# Reading a Binder Interface on a Universal Stress Protein

## The starting design and how it sits

The target is a universal stress protein from Betaproteobacteria; the sequence shown may be one domain of it. The binder is a minibinder of 69 residues, with one helix and four strands. Every structure and every binding outcome described here is a computer prediction, not a laboratory measurement.

Target sequence: MTTSNDIQVGRKLLRILVPINANEDSRWGIQYALRRHREGAQVEVILLNVGEPITQWEVLRFRTEREIAQFQADSAQAFIDEATGLLAAANIPCRGLFRQGELVFSILDTAEEADCDEIAMPLPNMGLSSIFSRDIVAAVGRQQRDVPVVAVNCDGIADGVDVN

Starting binder sequence: MKLRKYRFGNVYIYQLEFPASEPLSKDEQDRVLEEFMKEQGIDPERVLDAKFRKHDDYYILELFVLAEQ

Predicted complex (target, then binder):
Amino acid sequence: MTTSNDIQVGRKLLRILVPINANEDSRWGIQYALRRHREGAQVEVILLNVGEPITQWEVLRFRTEREIAQFQADSAQAFIDEATGLLAAANIPCRGLFRQGELVFSILDTAEEADCDEIAMPLPNMGLSSIFSRDIVAAVGRQQRDVPVVAVNCDGIADGVDVN
Amino acid sequence: MKLRKYRFGNVYIYQLEFPASEPLSKDEQDRVLEEFMKEQGIDPERVLDAKFRKHDDYYILELFVLAEQ
């Protein structure tokens, strides 16, 4: 298999996958990347938006799959552009990706394909509504064999969540 | 039940949190969505995306609705 990328053998690059969406808590992973960068890590960020399939008849009767995919792609571009601006201001290289598919597997597949070292997701909280539920964060952590999930708060500080 | 509504670009995003201890069937989800759209006066033809996400003891319905220009 031939996918090895070649930049700077011997440097300790920290590549962080940050799933993003419209919810403000998805930006907490960016705060984590900023903090690790300020602490001296050589950080690169993979920004990922996942366009999940719609199964709701009330939507599907008015929208084709192509129209839905186009909206999801346009939304992803907007989220990625905003996040890219924040990372560029801090001189952190990043790459934006959009994938259609199931949320957990899309996150795991992308982390593997991009050789990410960590997946930064917002810390679930009973008092906060989050698209990344405790079940989703835990599912990513349980199925991630070599890439840990780091659950972070709004300051980008890791807090222990069932991510063993 | 908690409801949040906010705007991102030309889209309104609704997030309805409601209690549920068991998974909802697709028919139950469709009924919840239909009732919610009625209550909020949301034109179904302006809905761009909809998702139900289950947590331990509640759901979040997230709805993306095209804002009027």

The binder lies across a surface built from several target helices and the loops between them. Its helix 1 faces the target's Gln56, Trp57 and Glu58: the binder's Gln29 hydrogen-bonds to Gln56, Asp30 hydrogen-bonds to the backbone of Trp57, and Leu33 and Met37 rest against Glu58. Glu34 sits near that same glutamate, like charge facing like.

Beyond the helix, a loop places Pro44 and Glu45 against the target's Phe62. Strand 3 follows, with Leu48 on Phe71 and Arg53 in a salt bridge to Glu52. Asp56, in the next loop, pairs with the target's Arg134. On the other strands, Phe8 covers Ala78 and Phe79, Phe64 meets Phe71, and Glu62 leans on Ile131.

In each round, one or more changes are made to the best design so far, called the reference. A change is carried forward only if the new design is predicted to bind better than the reference.

## The helix face and the neighboring loops

Problem: The first reference is the starting design. L33M swaps one greasy side chain for another in helix 1, where Leu33 touches the target's Gln56 and Glu58. Does the swap matter?

Solution: L33M is predicted to be harmless, with no real change in binding, so the reference stays as it is. Met33 keeps the contacts with Gln56 and Glu58. Elsewhere, the binder's Val47 loses its contact with the target's Val59. The likely reason for the even result is that both side chains are nonpolar and similar in size.

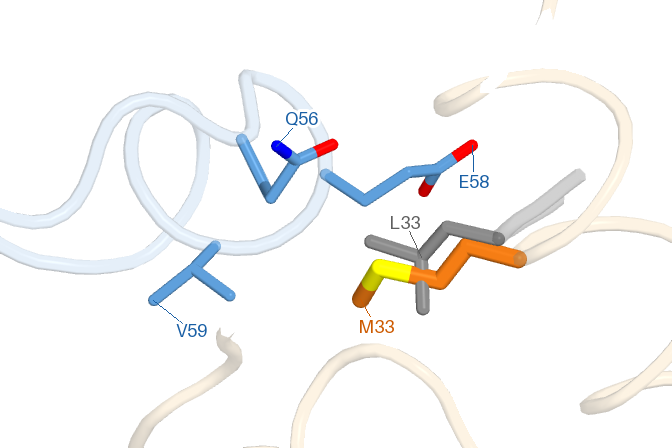
Close-up of L33M with the target's Gln56, Glu58 and Val59; the old side chain is gray, the new one orange and the target's residues blue. The close-ups each come from a single predicted structure, whose polar contacts are dashed; the description keeps to bonds found in a majority of the models.

Problem: Two loop positions change together. P44S puts a small polar side chain where Pro44 meets the target's Phe62, and H55M replaces the histidine that rests on Ser133. What happens to binding?

Solution: Little, by the prediction: the pair is about level with the reference, which is kept. Ser44 still touches Phe62, but Met55 leaves Ser133 and only grazes Ser130 and Asp135. The whole pose shifts, and helix residues Leu33 and Met37 move their contacts from Glu58 to Val59. Because the pose moves and two changes are mixed, the contacts don't show what each one contributes.

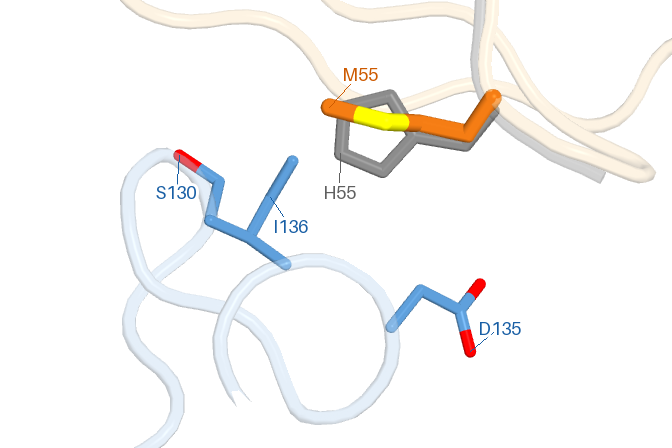
Close-up of H55M, with the old binder laid onto the new pose, near the target's Ser130, Asp135 and Ile136.

## Strands at the sheet's edge

Problem: I13V trims a strand 2 side chain that makes only slight contact with the target's Ala22. Is the lost bulk missed?

Solution: Binding is predicted to hold steady, and the reference doesn't change. Val13 makes the same slight contact with Ala22 as Ile13 did. Valine is a little smaller but just as nonpolar, which probably explains why so little happens.

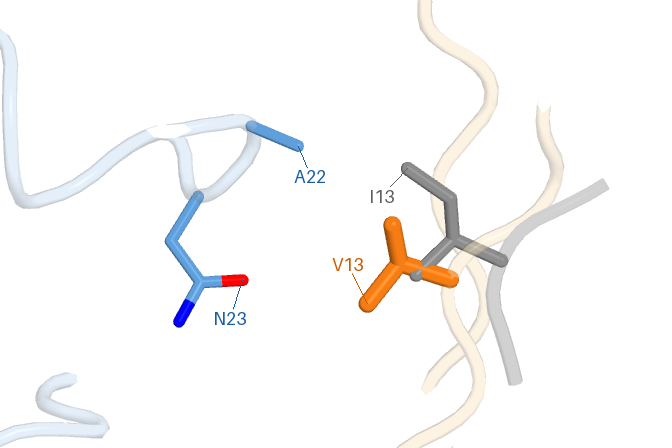
Close-up of I13V with the target's Ala22 and Asn23.

Problem: Now two charges are reversed at once. R4E acts in strand 1, where Arg4 lightly touches the target's Asn23 and Ser129; E62R acts in strand 4, where Glu62 lies against Ile131. Can the interface absorb both?

Solution: The pair is predicted to weaken binding severely, and the reference stays. The prediction no longer places the binder reliably, so there are no new contacts to interpret. Swapping the sign of two charges is a drastic edit, and that may be the cause, but nothing here tells which change does the damage.

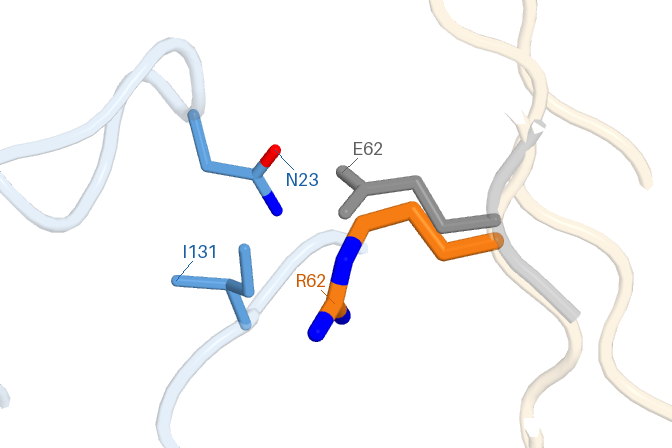
Close-up of E62R with the target's Asn23 and Ile131.

## Loop, helix and sheet

Problem: P44Y returns to the loop beside the target's Phe62, this time with a large aromatic side chain in place of proline. Does more surface mean better binding?

Solution: Not by this prediction, which finds the change harmless but no better than the reference, so Pro44 remains. Tyr44 does reach further, touching Val59 and Arg61 as well as Phe62. Meanwhile Leu33 and Met37 in the helix trade Glu58 for Val59. The extra contact may simply be offset by those shifts; the contacts alone can't settle it.

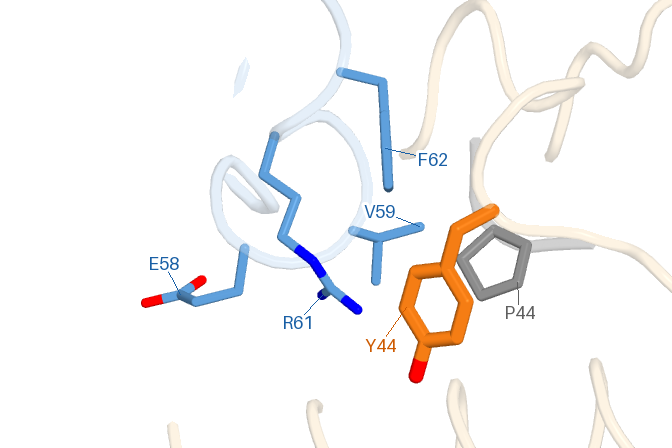
Close-up of P44Y with the target's Glu58, Val59, Arg61 and Phe62.

Problem: Three changes arrive together. Q15G removes a strand 2 side chain that grazes Asn23 and Ile131; Q29L replaces the helix glutamine that hydrogen-bonds to the target's Gln56; A50Q enlarges a small strand 3 residue near Ile54, Gln56 and Val59. What is the combined effect?

Solution: Together they are predicted to be harmful, a plain loss, and none is carried forward. No dependable pose comes back, so the new contacts are unknown. One plausible contributor is Q29L, since leucine's side chain can't form the hydrogen bond that Gln29 makes. The three are never separated, however, so the blame can't be assigned.

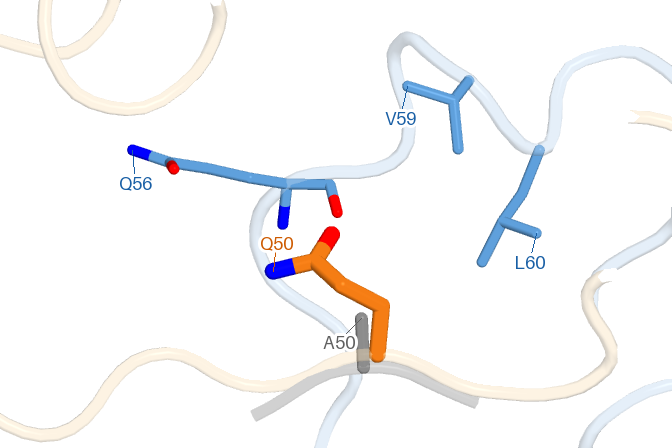
Close-up of A50Q with the target's Gln56, Val59 and Leu60.

## The Arg134 loop and strand 4

Problem: D56E lengthens an acidic side chain by one carbon. In the reference, Asp56 forms a salt bridge with the target's Arg134 but also sits near the like-charged Asp135. Does the longer acid do better?

Solution: It is predicted to do neither better nor worse, and Asp56 stays in the reference. Glu56 keeps the salt bridge with Arg134, while the close approach to Asp135 is no longer seen. The retained negative charge, still paired with arginine, probably accounts for the steady result.

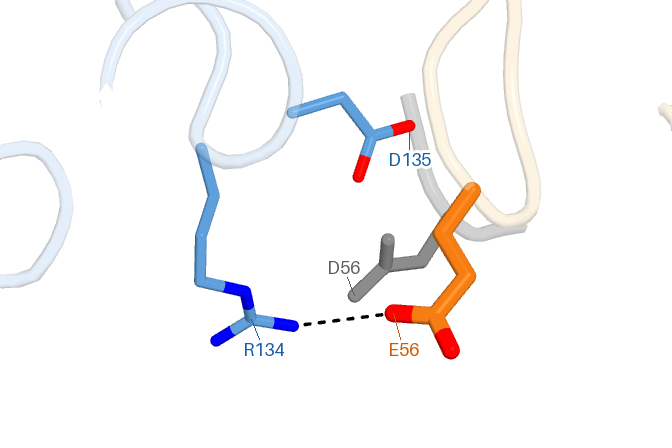
Close-up of D56E with the target's Arg134 and Asp135.

Problem: I60N exchanges a greasy strand 4 residue for a polar one, beside the target's Ser129 and Ser130. Is a polar side chain welcome there?

Solution: It is tolerated: the prediction shows no meaningful change, and the reference keeps Ile60. Asn60 touches the two serines as lightly as before and adds a faint contact with Ile131. Since the position makes only light contact, its polarity may matter little.

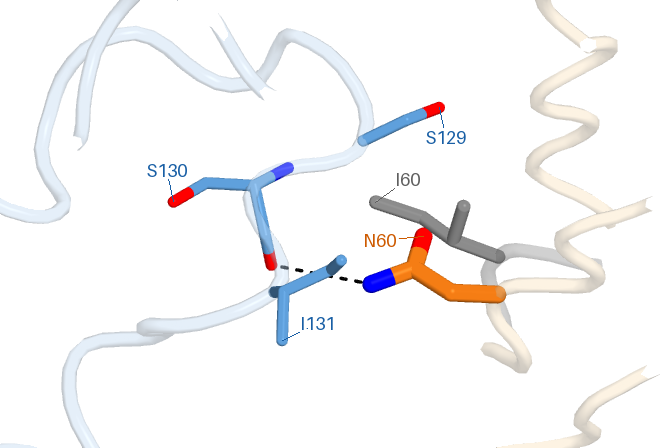
Close-up of I60N with the target's Ser129, Ser130 and Ile131.

## Helix 1 and strand 1

Problem: M37H changes the helix residue that rests against the target's Glu58, and D57I changes a loop residue with no steady contact to the target. Does the pair disturb binding?

Solution: Binding is predicted to be much the same, so neither change is adopted. His37 loses the contact with Glu58, and Ile57 touches the target no more than Asp57 did. That Met37's contact can disappear without a predicted cost suggests it contributes little, although a compensating effect from D57I can't be excluded.

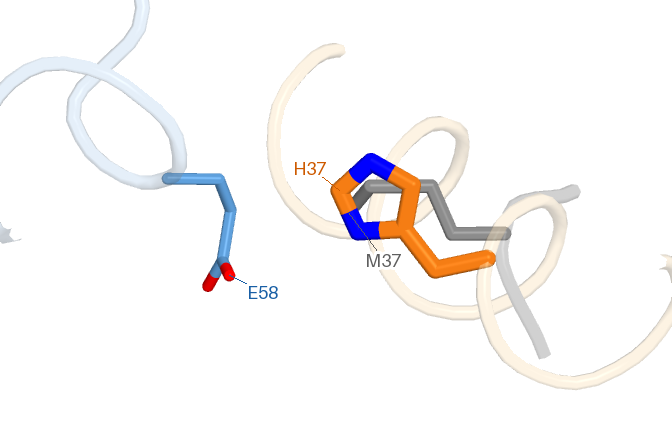
Close-up of M37H with the target's Glu58.

Problem: Y6R places a positive charge in strand 1, where Tyr6 only brushes the target's Ala22 and Asn23. K26D comes with it, reversing a charge in the helix near Thr55. What does this pair do?

Solution: It is predicted to strengthen binding by a large margin, and the design with both changes becomes the reference. Arg6 hydrogen-bonds to the backbone of Ala22 and forms a salt bridge with the target's Glu24; the binder's Arg4 now pairs with Glu24 too. Asp26 only skims Thr55, as Lys26 did. Opposite charges meeting at Glu24 offer a likely reason, but the two changes were made together, so the gain belongs to the pair.

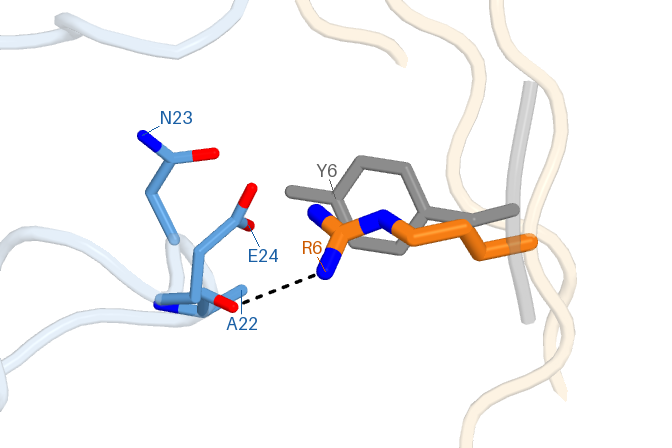
Close-up of Y6R with the target's Ala22, Asn23 and Glu24.

## Helix 1 and strand 3

Problem: Three changes are added to the new reference. D30N neutralizes an acid in the helix beside Trp57 and Glu58; A50V adds bulk near Ile54, Gln56 and Val59; K51Q replaces a lysine lying against the target's Glu52. Is the set an improvement?

Solution: Yes, a clear one by prediction, and all three join the reference. Asn30 keeps its hydrogen bond to the backbone of Trp57 and gains one to the backbone of Glu58. Val50 makes firmer contact with its three neighbors, and Gln51 hydrogen-bonds to the backbone of Glu52. Removing a negative charge near Glu58 may help, but the credit can't be divided among the three.

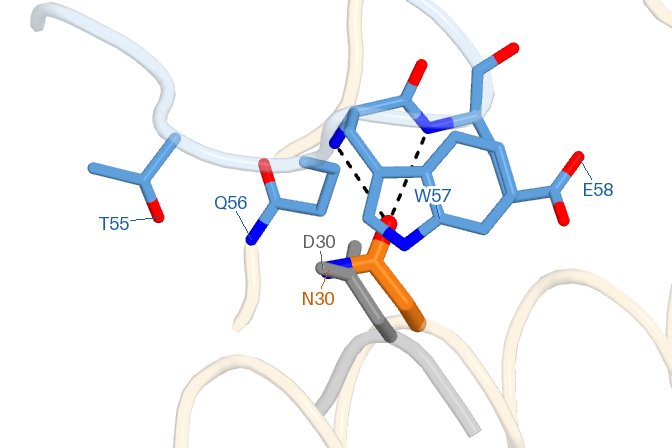
Close-up of D30N with the target's Thr55, Gln56, Trp57 and Glu58.

Problem: E34M removes another acid from the helix. Glu34 lies against the target's Glu58, where the two negative charges should repel. Does neutralizing it pay off?

Solution: No gain is predicted, and no loss either; Glu34 stays in the reference. Met34 still touches Glu58, now without the like-charge clash. Perhaps the repulsion was costing little to begin with.

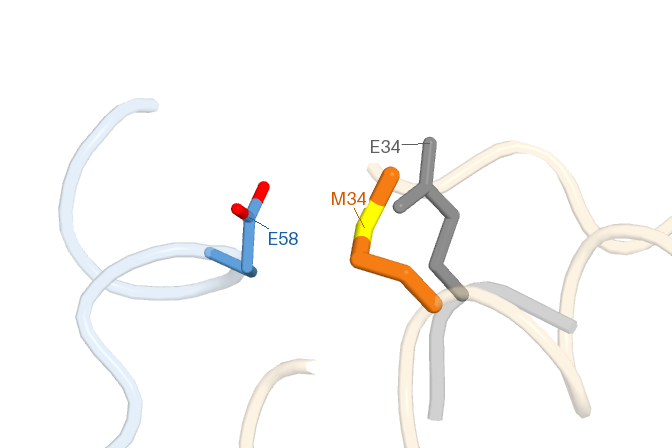
Close-up of E34M with the target's Glu58.

Problem: L48Y puts an aromatic ring in strand 3, where Leu48 already touches the target's Arg63 and Phe71. Does the ring add anything?

Solution: L48Y is predicted to be helpful, plainly so, and it enters the reference. Tyr48 touches the same two residues. Around it, Leu33 regains Glu58 and Gln51 hydrogen-bonds to the backbone of Pro53, while Phe64 loses Ala22. With only one change made, the gain is its own; a larger, aromatic surface against Phe71 is a reasonable explanation.

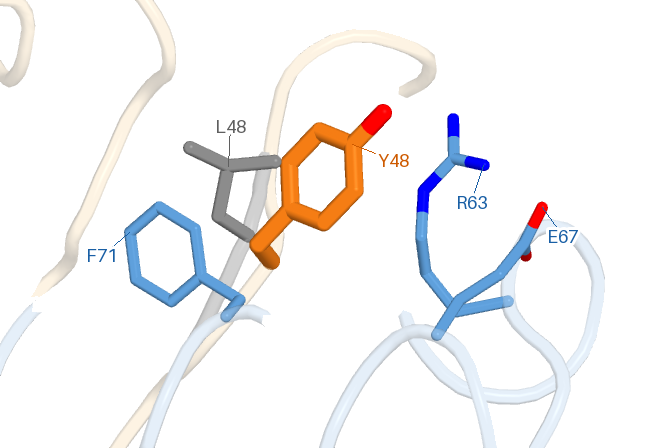
Close-up of L48Y with the target's Arg63, Glu67 and Phe71.

## The Phe62 loop and strand 4

Problem: E45R reverses the charge of a loop residue that touches the target's Phe62 and whose backbone hydrogen-bonds to Arg63. Does the reversal hurt?

Solution: It is predicted to be harmless, and Glu45 is retained. Arg45 keeps both the contact with Phe62 and the hydrogen bond to Arg63. That bond comes from the binder's backbone, which likely helps it survive a new side chain.

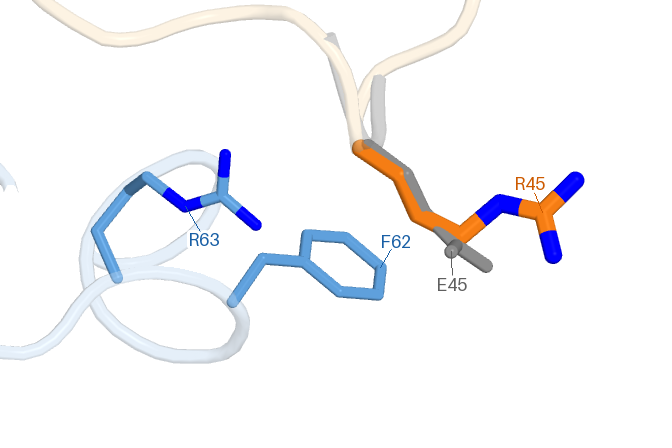
Close-up of E45R with the target's Phe62 and Arg63.

Problem: E62Q removes the charge from a strand 4 residue while nearly keeping its size. In the current reference, Glu62 only skims the target's Ile131. Is the neutral version better?

Solution: The prediction favors it clearly, and Gln62 joins the reference. It settles more fully against Ile131. Nearby, Ile13 gains Ala22, Glu17 hydrogen-bonds to Ser129 and Asp49 reaches Gln72, though Arg4 gives up its contacts with Asn23 and Leu128. An uncharged side chain probably suits nonpolar Ile131 better than a charged one.

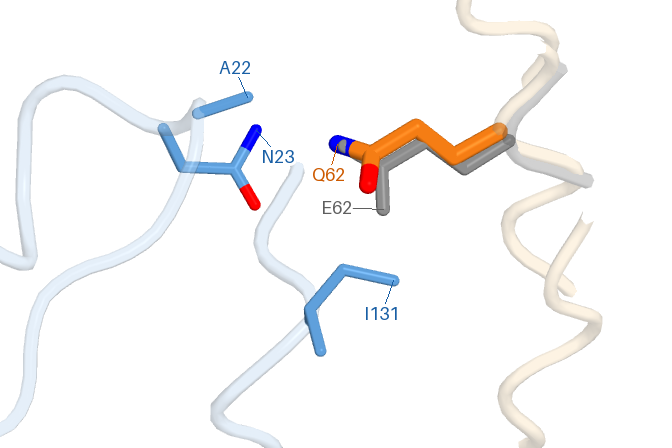
Close-up of E62Q with the target's Ala22, Asn23 and Ile131.

Problem: E45R is made again, now in a reference that carries Gln62. Does the new background alter its effect?

Solution: Hardly: binding is again predicted to be unchanged, and Glu45 stays. Arg45 holds Phe62 and the backbone bond to Arg63 as before, while Gln62 gains a hydrogen bond to the target's Asn23. That added bond brings no predicted benefit, and the contacts don't say why.

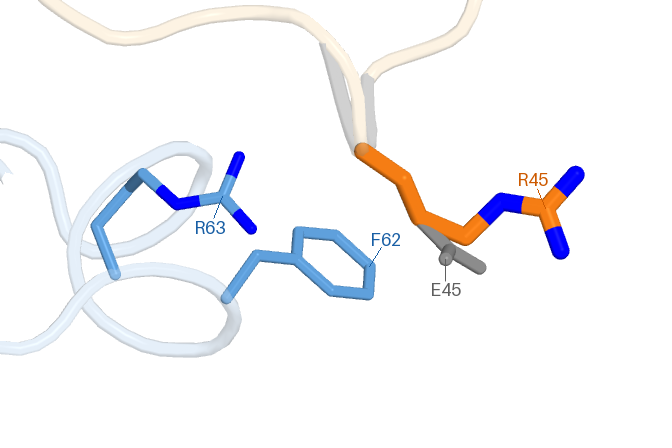
Close-up of E45R, in the design carrying Gln62, with the target's Phe62 and Arg63.

## What this target wants from a binder

The best design overall is the reference carrying Y6R, K26D, D30N, A50V, K51Q, L48Y and E62Q. It is predicted to bind far better than the starting design.

Final binder sequence: MKLRKRRFGNVYIYQLEFPASEPLSDDEQNRVLEEFMKEQGIDPERVYDVQFRKHDDYYILQLFVLAEQ

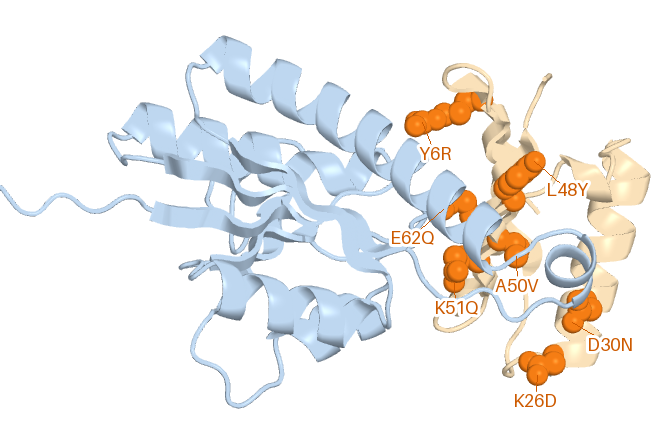
The whole final complex, with the target pale blue, the binder pale orange and the side chains that differ from the start shown as orange spheres.

The clearest lessons come from changes made alone. At position 48, facing Arg63 and Phe71, the predictions favor an aromatic tyrosine over leucine. At position 62, beside Ile131, they favor neutral glutamine over glutamate; arginine there appears only in a harmful pair with R4E.

Other lessons are shared. Arg6 with Asp26 brings a large predicted gain, but the salt bridge to Glu24 is absent from the final contacts, where Arg6 holds the backbone of Ala22 and sits near the like-charged Arg27. Asn30, Val50 and Gln51 help as a set, suiting a stretch where polar side chains can bond to the target's backbone and a modest nonpolar one can fill space.

Several positions look forgiving: 13, 33, 34, 45 and 60 each accept the replacement tried, and 44 accepts tyrosine. At 56, either acid keeps the pairing with Arg134. More contact, or less like-charge repulsion, doesn't guarantee a better prediction.

What the predictions advise against is reversing the charges at 4 and 62 together, or combining Q15G, Q29L and A50Q. Within those groups, the culprit remains unknown.